The target is the penicillinase repressor from Eubacteriales: MEAKYNLSSQEYEIMSILWKENREMTLAEIADLLWDAGFEISIGTVKTYLQRIVKKGALIAPKHGHKLMYMPSSSEEAFAQKWTQDFLNKSFRGSLKAFICTLTGNHDLSEEEKKMLRNLYDDK

The starting binder is a nanobody, numbered sequentially along its chain: QVQLVESGGGLVRPGGSLRLSCAASGSISSLNYVGWYRQAPGKQRELVARIYKRGSTDYADSVKGRFTISRDNAKNAVYLQMNSLKPEDTAVYYCNAYEFGFGLLEYWGQGTQVTVSS

The site combines helix and loop. The binder's CDR1 and CDR2 meet the target's W35 to E40 stretch, while its R50 pairs with target E21. CDR3 covers target S16, I17, K20 and F39, and reaches E2. Every structure here, and every gain or loss in binding, is computed rather than measured. Each mutant is compared with the template, the best design so far, and all mutations are in the binder.

Would Y52H, K53F and R54Y in CDR2 strengthen the binder's grip on the target? No, the predicted grip weakens. In the template, Y52 and K53 lie against target D36 and A37, while R54 hydrogen-bonds to the W35 backbone and forms a salt bridge with E40. The mutant cannot be placed reliably, but trading positive charges for rings plausibly suits this acidic patch poorly.

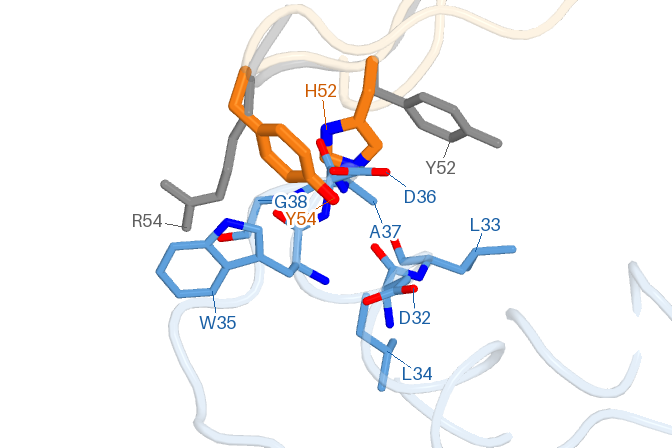
R54Y and Y52H near target W35, D36 and A37, overlaid on the template's pose, with old side chains gray, new ones orange and target residues blue. These views use one predicted model apiece and draw its polar contacts as dashes; only those that persist from model to model count as bonds in the text.

Do N32H in CDR1 and L104D in CDR3 give the target a stronger partner? No, a weaker one is predicted. N32 hydrogen-bonds to the backbone of target A37, and L104 rests against target S16 and K20. Aspartate might seem a match for that lysine, yet no dependable pose emerges, and either mutation could be responsible.

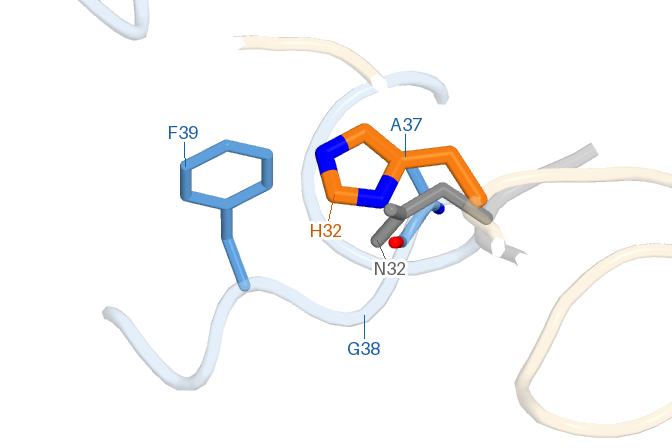
N32H beside target A37, G38 and F39.

If a mutant with Y33L, Y98L and L105G were built, would it beat the template? Most likely yes, by a wide predicted margin. In CDR1, position 33 gives up target A37 and just grazes K20. In CDR3, L98 loses tyrosine's hydrogen bond to target K20 but nestles against both S16 and K20, while position 105 has no lasting contact before or after.

Elsewhere, the binder's Y52 gains a hydrogen bond to target E21 and its N96 gains one to K20, although its N32 lies less snugly on A37 and its D58 comes near the like-charged E21. Smaller side chains may let the binder settle differently, but credit belongs to the set. All three mutations enter the template.

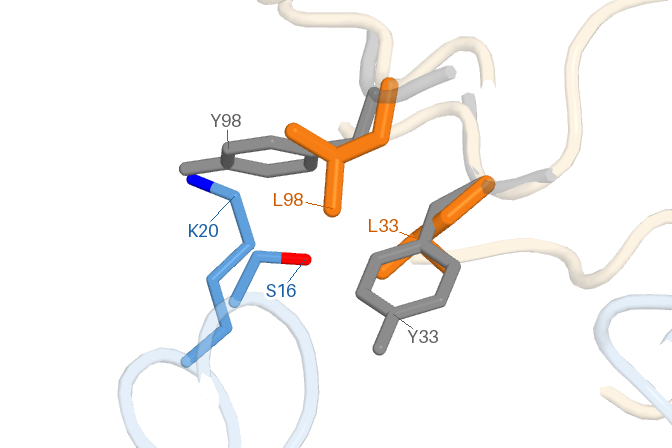
Y98L and Y33L near target S16 and K20, with the old binder overlaid on the new pose.

Where does a mutant with L98V and F100H in CDR3 stand against the template? Far behind in predicted binding. L98 covers target S16 and K20, and F100 sits against target E13, I17 and F39. The mutant's placement is uncertain, but a shorter valine and a more polar histidine would probably cover this largely nonpolar patch less well.

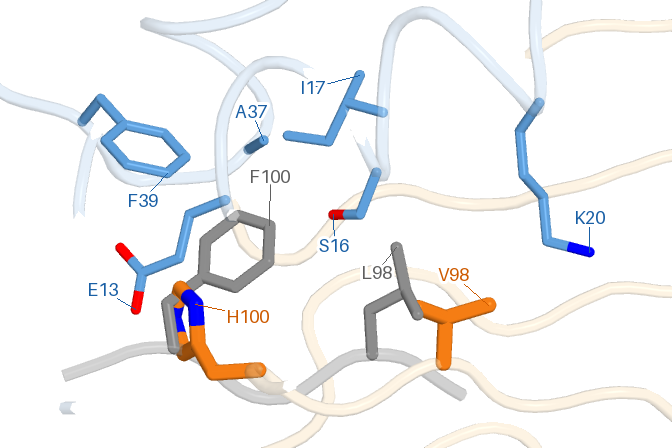
F100H and L98V near target E13, S16, I17, K20 and F39.

Would R54Y, F100I and G103R help or hurt the interaction? They are predicted to hurt it badly. Tyrosine cannot keep R54's salt bridge to target E40, isoleucine lacks F100's flat ring, and arginine adds bulk where G103 only skims target S9 and E13. Without a trustworthy pose, these remain possible causes.

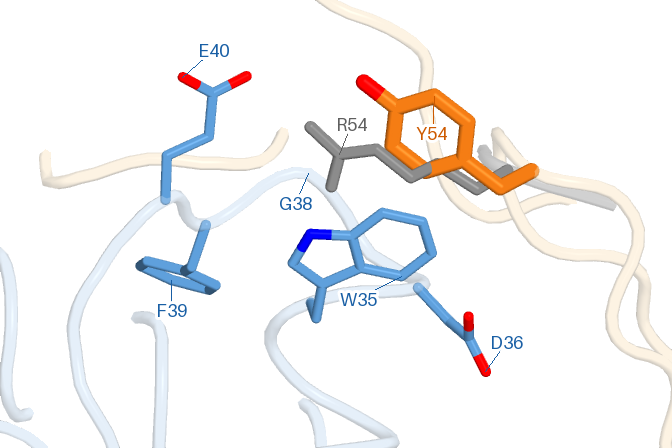
R54Y near target W35, D36 and E40, overlaid on the template's pose.

Would Y52M and G101E tighten the binder's hold? No, the modelled hold is much weaker. Methionine still touches target L33 and D36, but loses A37 and tyrosine's hydrogen bond to E21. G101's backbone bond to target E13 also disappears, perhaps because the new glutamate is repelled by that acid. The binder's N96 lets go of target K20 as well, and its L98 slips off S16.

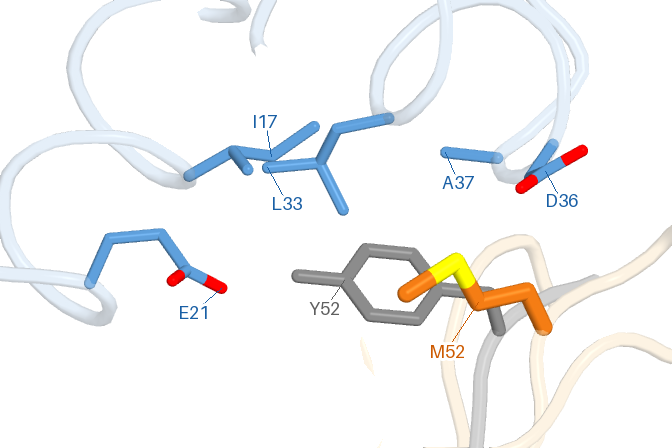
Y52M among target I17, E21, L33, D36 and A37.

Do R50Y, F100Q and G103K make a stronger partner for the target? No, a far weaker one is expected. R50, in CDR2, hydrogen-bonds to the backbone of target K20 and pairs with E21. The mutant removes that charge, puts a polar amide where F100 meets target I17 and F39, and enlarges position 103. No convincing pose shows which matters most.

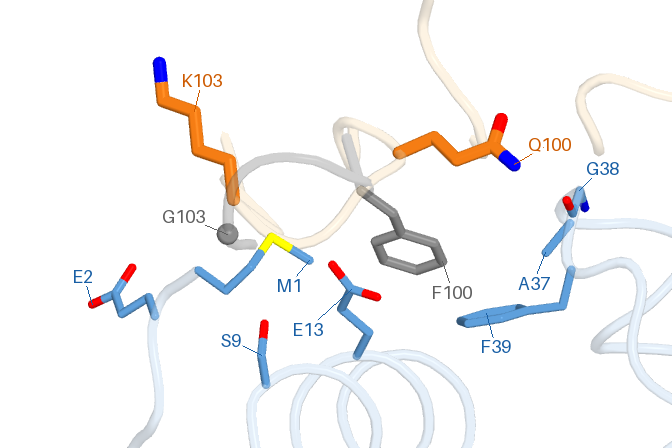
F100Q and G103K near target S9, E13 and F39, overlaid on the template's pose.

If built, would a mutant with N32H, R50V and Y52W outdo the template? Probably not; it is predicted to fall far short. Valine cannot pair with target E21 as R50 does, tryptophan lacks the hydroxyl Y52 offers that same acid, and histidine may disturb N32's bond to target A37. These are inferences, since the mutant has no settled placement.

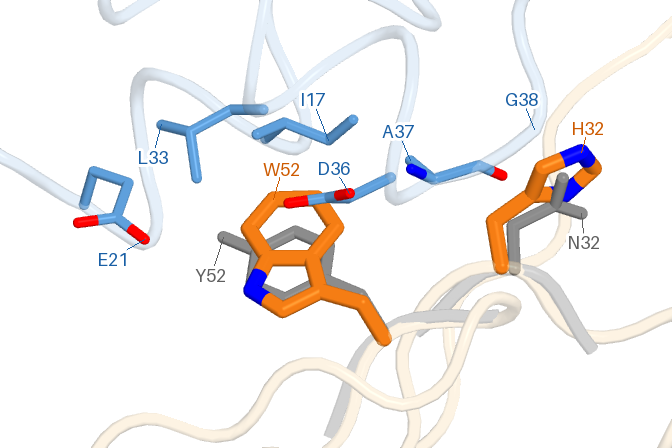
Y52W and N32H near target E21, D36 and A37, overlaid on the template's pose.

Where do L33E and S56H leave the binder relative to the template? A long way behind, by prediction. The binder's L33 only brushes target K20, and its S56, in CDR2, hydrogen-bonds to target D36. Glutamate could in principle pair with the lysine, but no reliable complex appears, and the old contacts do not explain so large a drop.

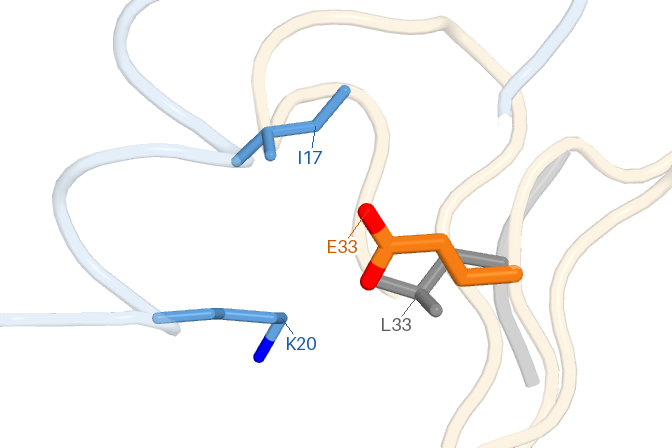
L33E near target I17 and K20, overlaid on the template's pose.

Would D58N in CDR2 and L104A in CDR3 help or hurt? They help, in the prediction. Asparagine removes a negative charge beside target E21, probably easing repulsion. Alanine gives up leucine's contacts with target Y12 and S16 and only grazes M1, but the binder's F100 and G101 now engage that N-terminal methionine, and its Y37 hydrogen-bonds to target K20. Neither mutation is tested alone, and both join the template.

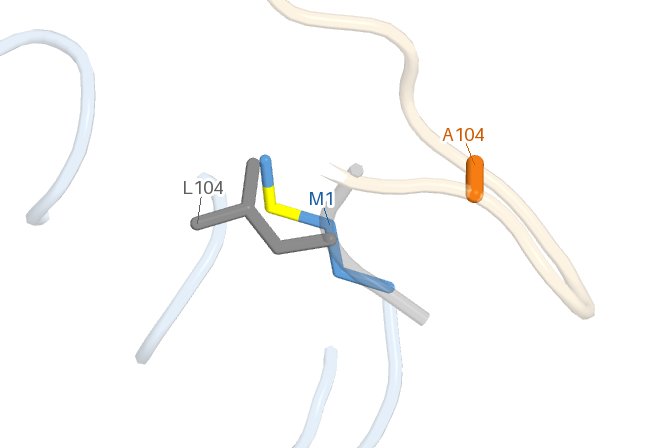
L104A near target M1, with the old binder overlaid on the new pose.

Would I28T, N32S and R54S strengthen the grip? No, the computed grip weakens sharply. Position 28, in CDR1, stays clear of the target, and S32 keeps the bond to target A37. S54 hydrogen-bonds to target D36 but loses arginine's hold on W35 and E40, a plausible cost. Although the binder's L33 and A104 make closer contact, its Y37, Y52 and F100 lose target K20, I17 and F39, respectively.

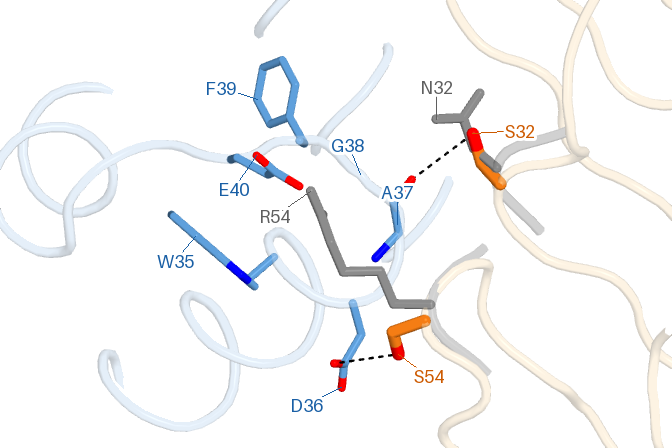
R54S and N32S along the target's W35 to E40 stretch.

Do S56R and F102Y offer the target a stronger partner? Yes, a stronger one is predicted. Serine's hydrogen bond to target D36 gives way to a salt bridge, and the long arginine also lies against target L33. Position 102, in CDR3, remains marginal near target E2. The binder's own L33 settles onto target K20 as its Y37 loses that partner. The contacts point toward R56, without isolating it, and both mutations pass into the template.

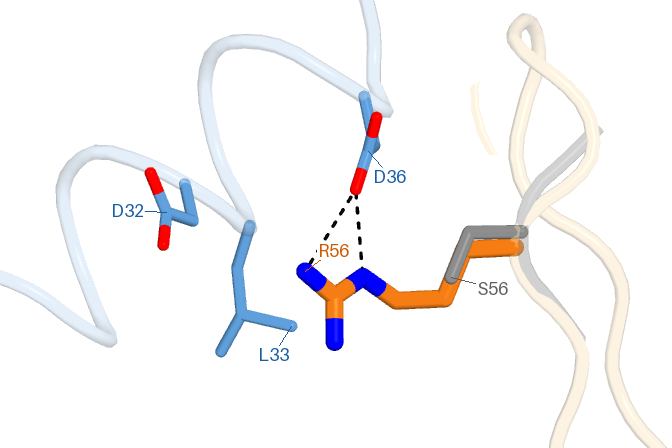
S56R beside target D32, L33 and D36.

Would a mutant built with L98R, G101N and E106R in CDR3 beat the template? Probably not; its predicted binding is far poorer. L98 touches target M1, S16 and K20, and G101's backbone bonds to M1 and E13. E106 sits near the like-charged target E76 but pairs with K20. No pose is dependable, though arginines on both sides of that lysine would plausibly repel it.

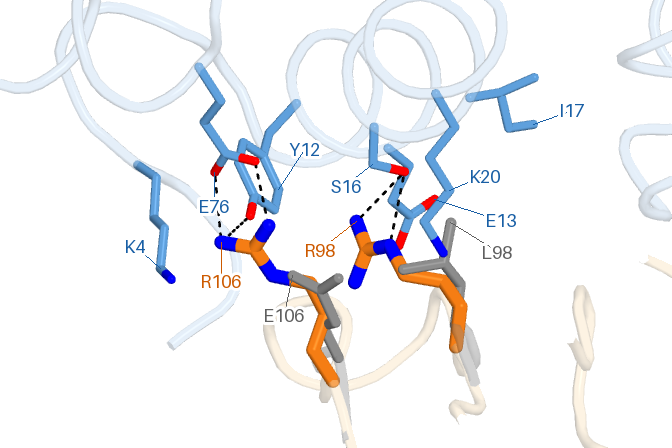
L98R and E106R near target S16, K20 and E76.

Where does a mutant with Y52T, L98I and F100Y stand? Far behind the template in the modelling, with no clear placement. Threonine probably cannot match Y52's reach across target I17, E21, L33, D36 and A37. The other mutations look mild, but they alter the branching against target K20 and add a hydroxyl near I17 and F39. Their separate effects are unknown.

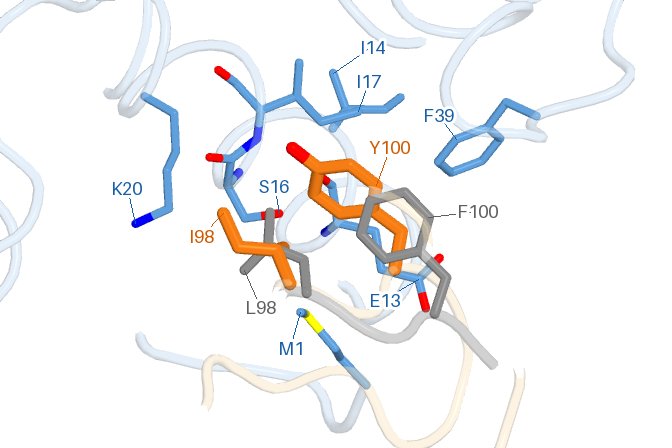
F100Y and L98I near target I17, K20 and F39, overlaid on the template's pose.

Would N32I and R54K help or hurt the interaction? They are expected to hurt it greatly. Isoleucine touches target I17 and A37 but loses the hydrogen bond to A37. Lysine keeps the salt bridge to target E40 yet loses the bond to the W35 backbone. The binder's L98, F100 and G101 also release target M1. Added packing and preserved charge apparently fail to offset these losses.

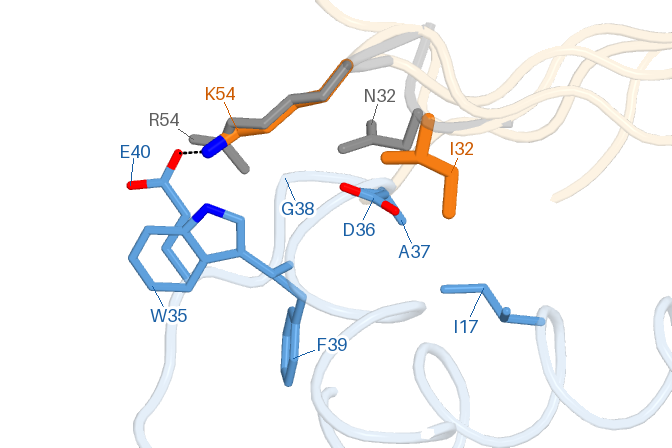
R54K and N32I near target I17, W35, A37 and E40.

The best design carries Y33L, S56R, D58N, Y98L, F102Y, L104A and L105G. It is predicted to bind far better than the start, with a confidently modelled interface: QVQLVESGGGLVRPGGSLRLSCAASGSISSLNLVGWYRQAPGKQRELVARIYKRGRTNYADSVKGRFTISRDNAKNAVYLQMNSLKPEDTAVYYCNALEFGYGAGEYWGQGTQVTVSS

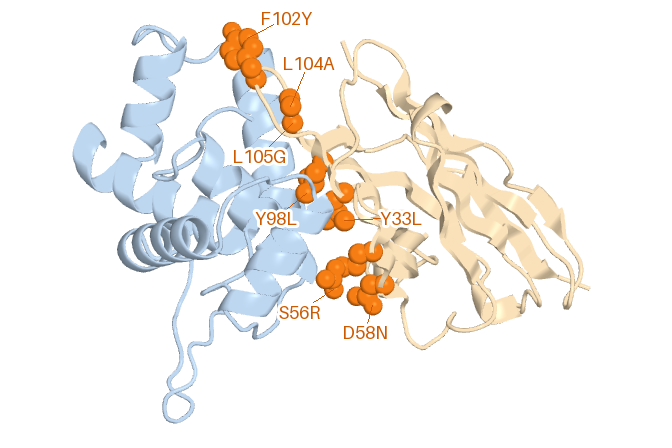
The final complex, with the target pale blue, the binder pale orange and side chains that differ from the start as orange spheres.

For this target, the predictions favor arginines at binder positions 50, 54 and 56, facing target E21, E40 and D36, with a neutral residue at 58. They favor Y52 for combining nonpolar contact with a hydrogen bond to target E21, and N32 and the K53 backbone for holding target A37 and D36. Target K20 is best served by leucines at binder positions 33 and 98, with N96 and E106 as polar partners. F100 covers target I17 and F39, and G101 offers its backbone to target M1 and E13.

The predictions discourage acids facing target E13 or E21, positive charges beside K20, bulk at binder position 103, and replacing the binder's N32, Y52, R54 or F100, even with similar residues. Because every mutant combines mutations, each of these preferences is an inference.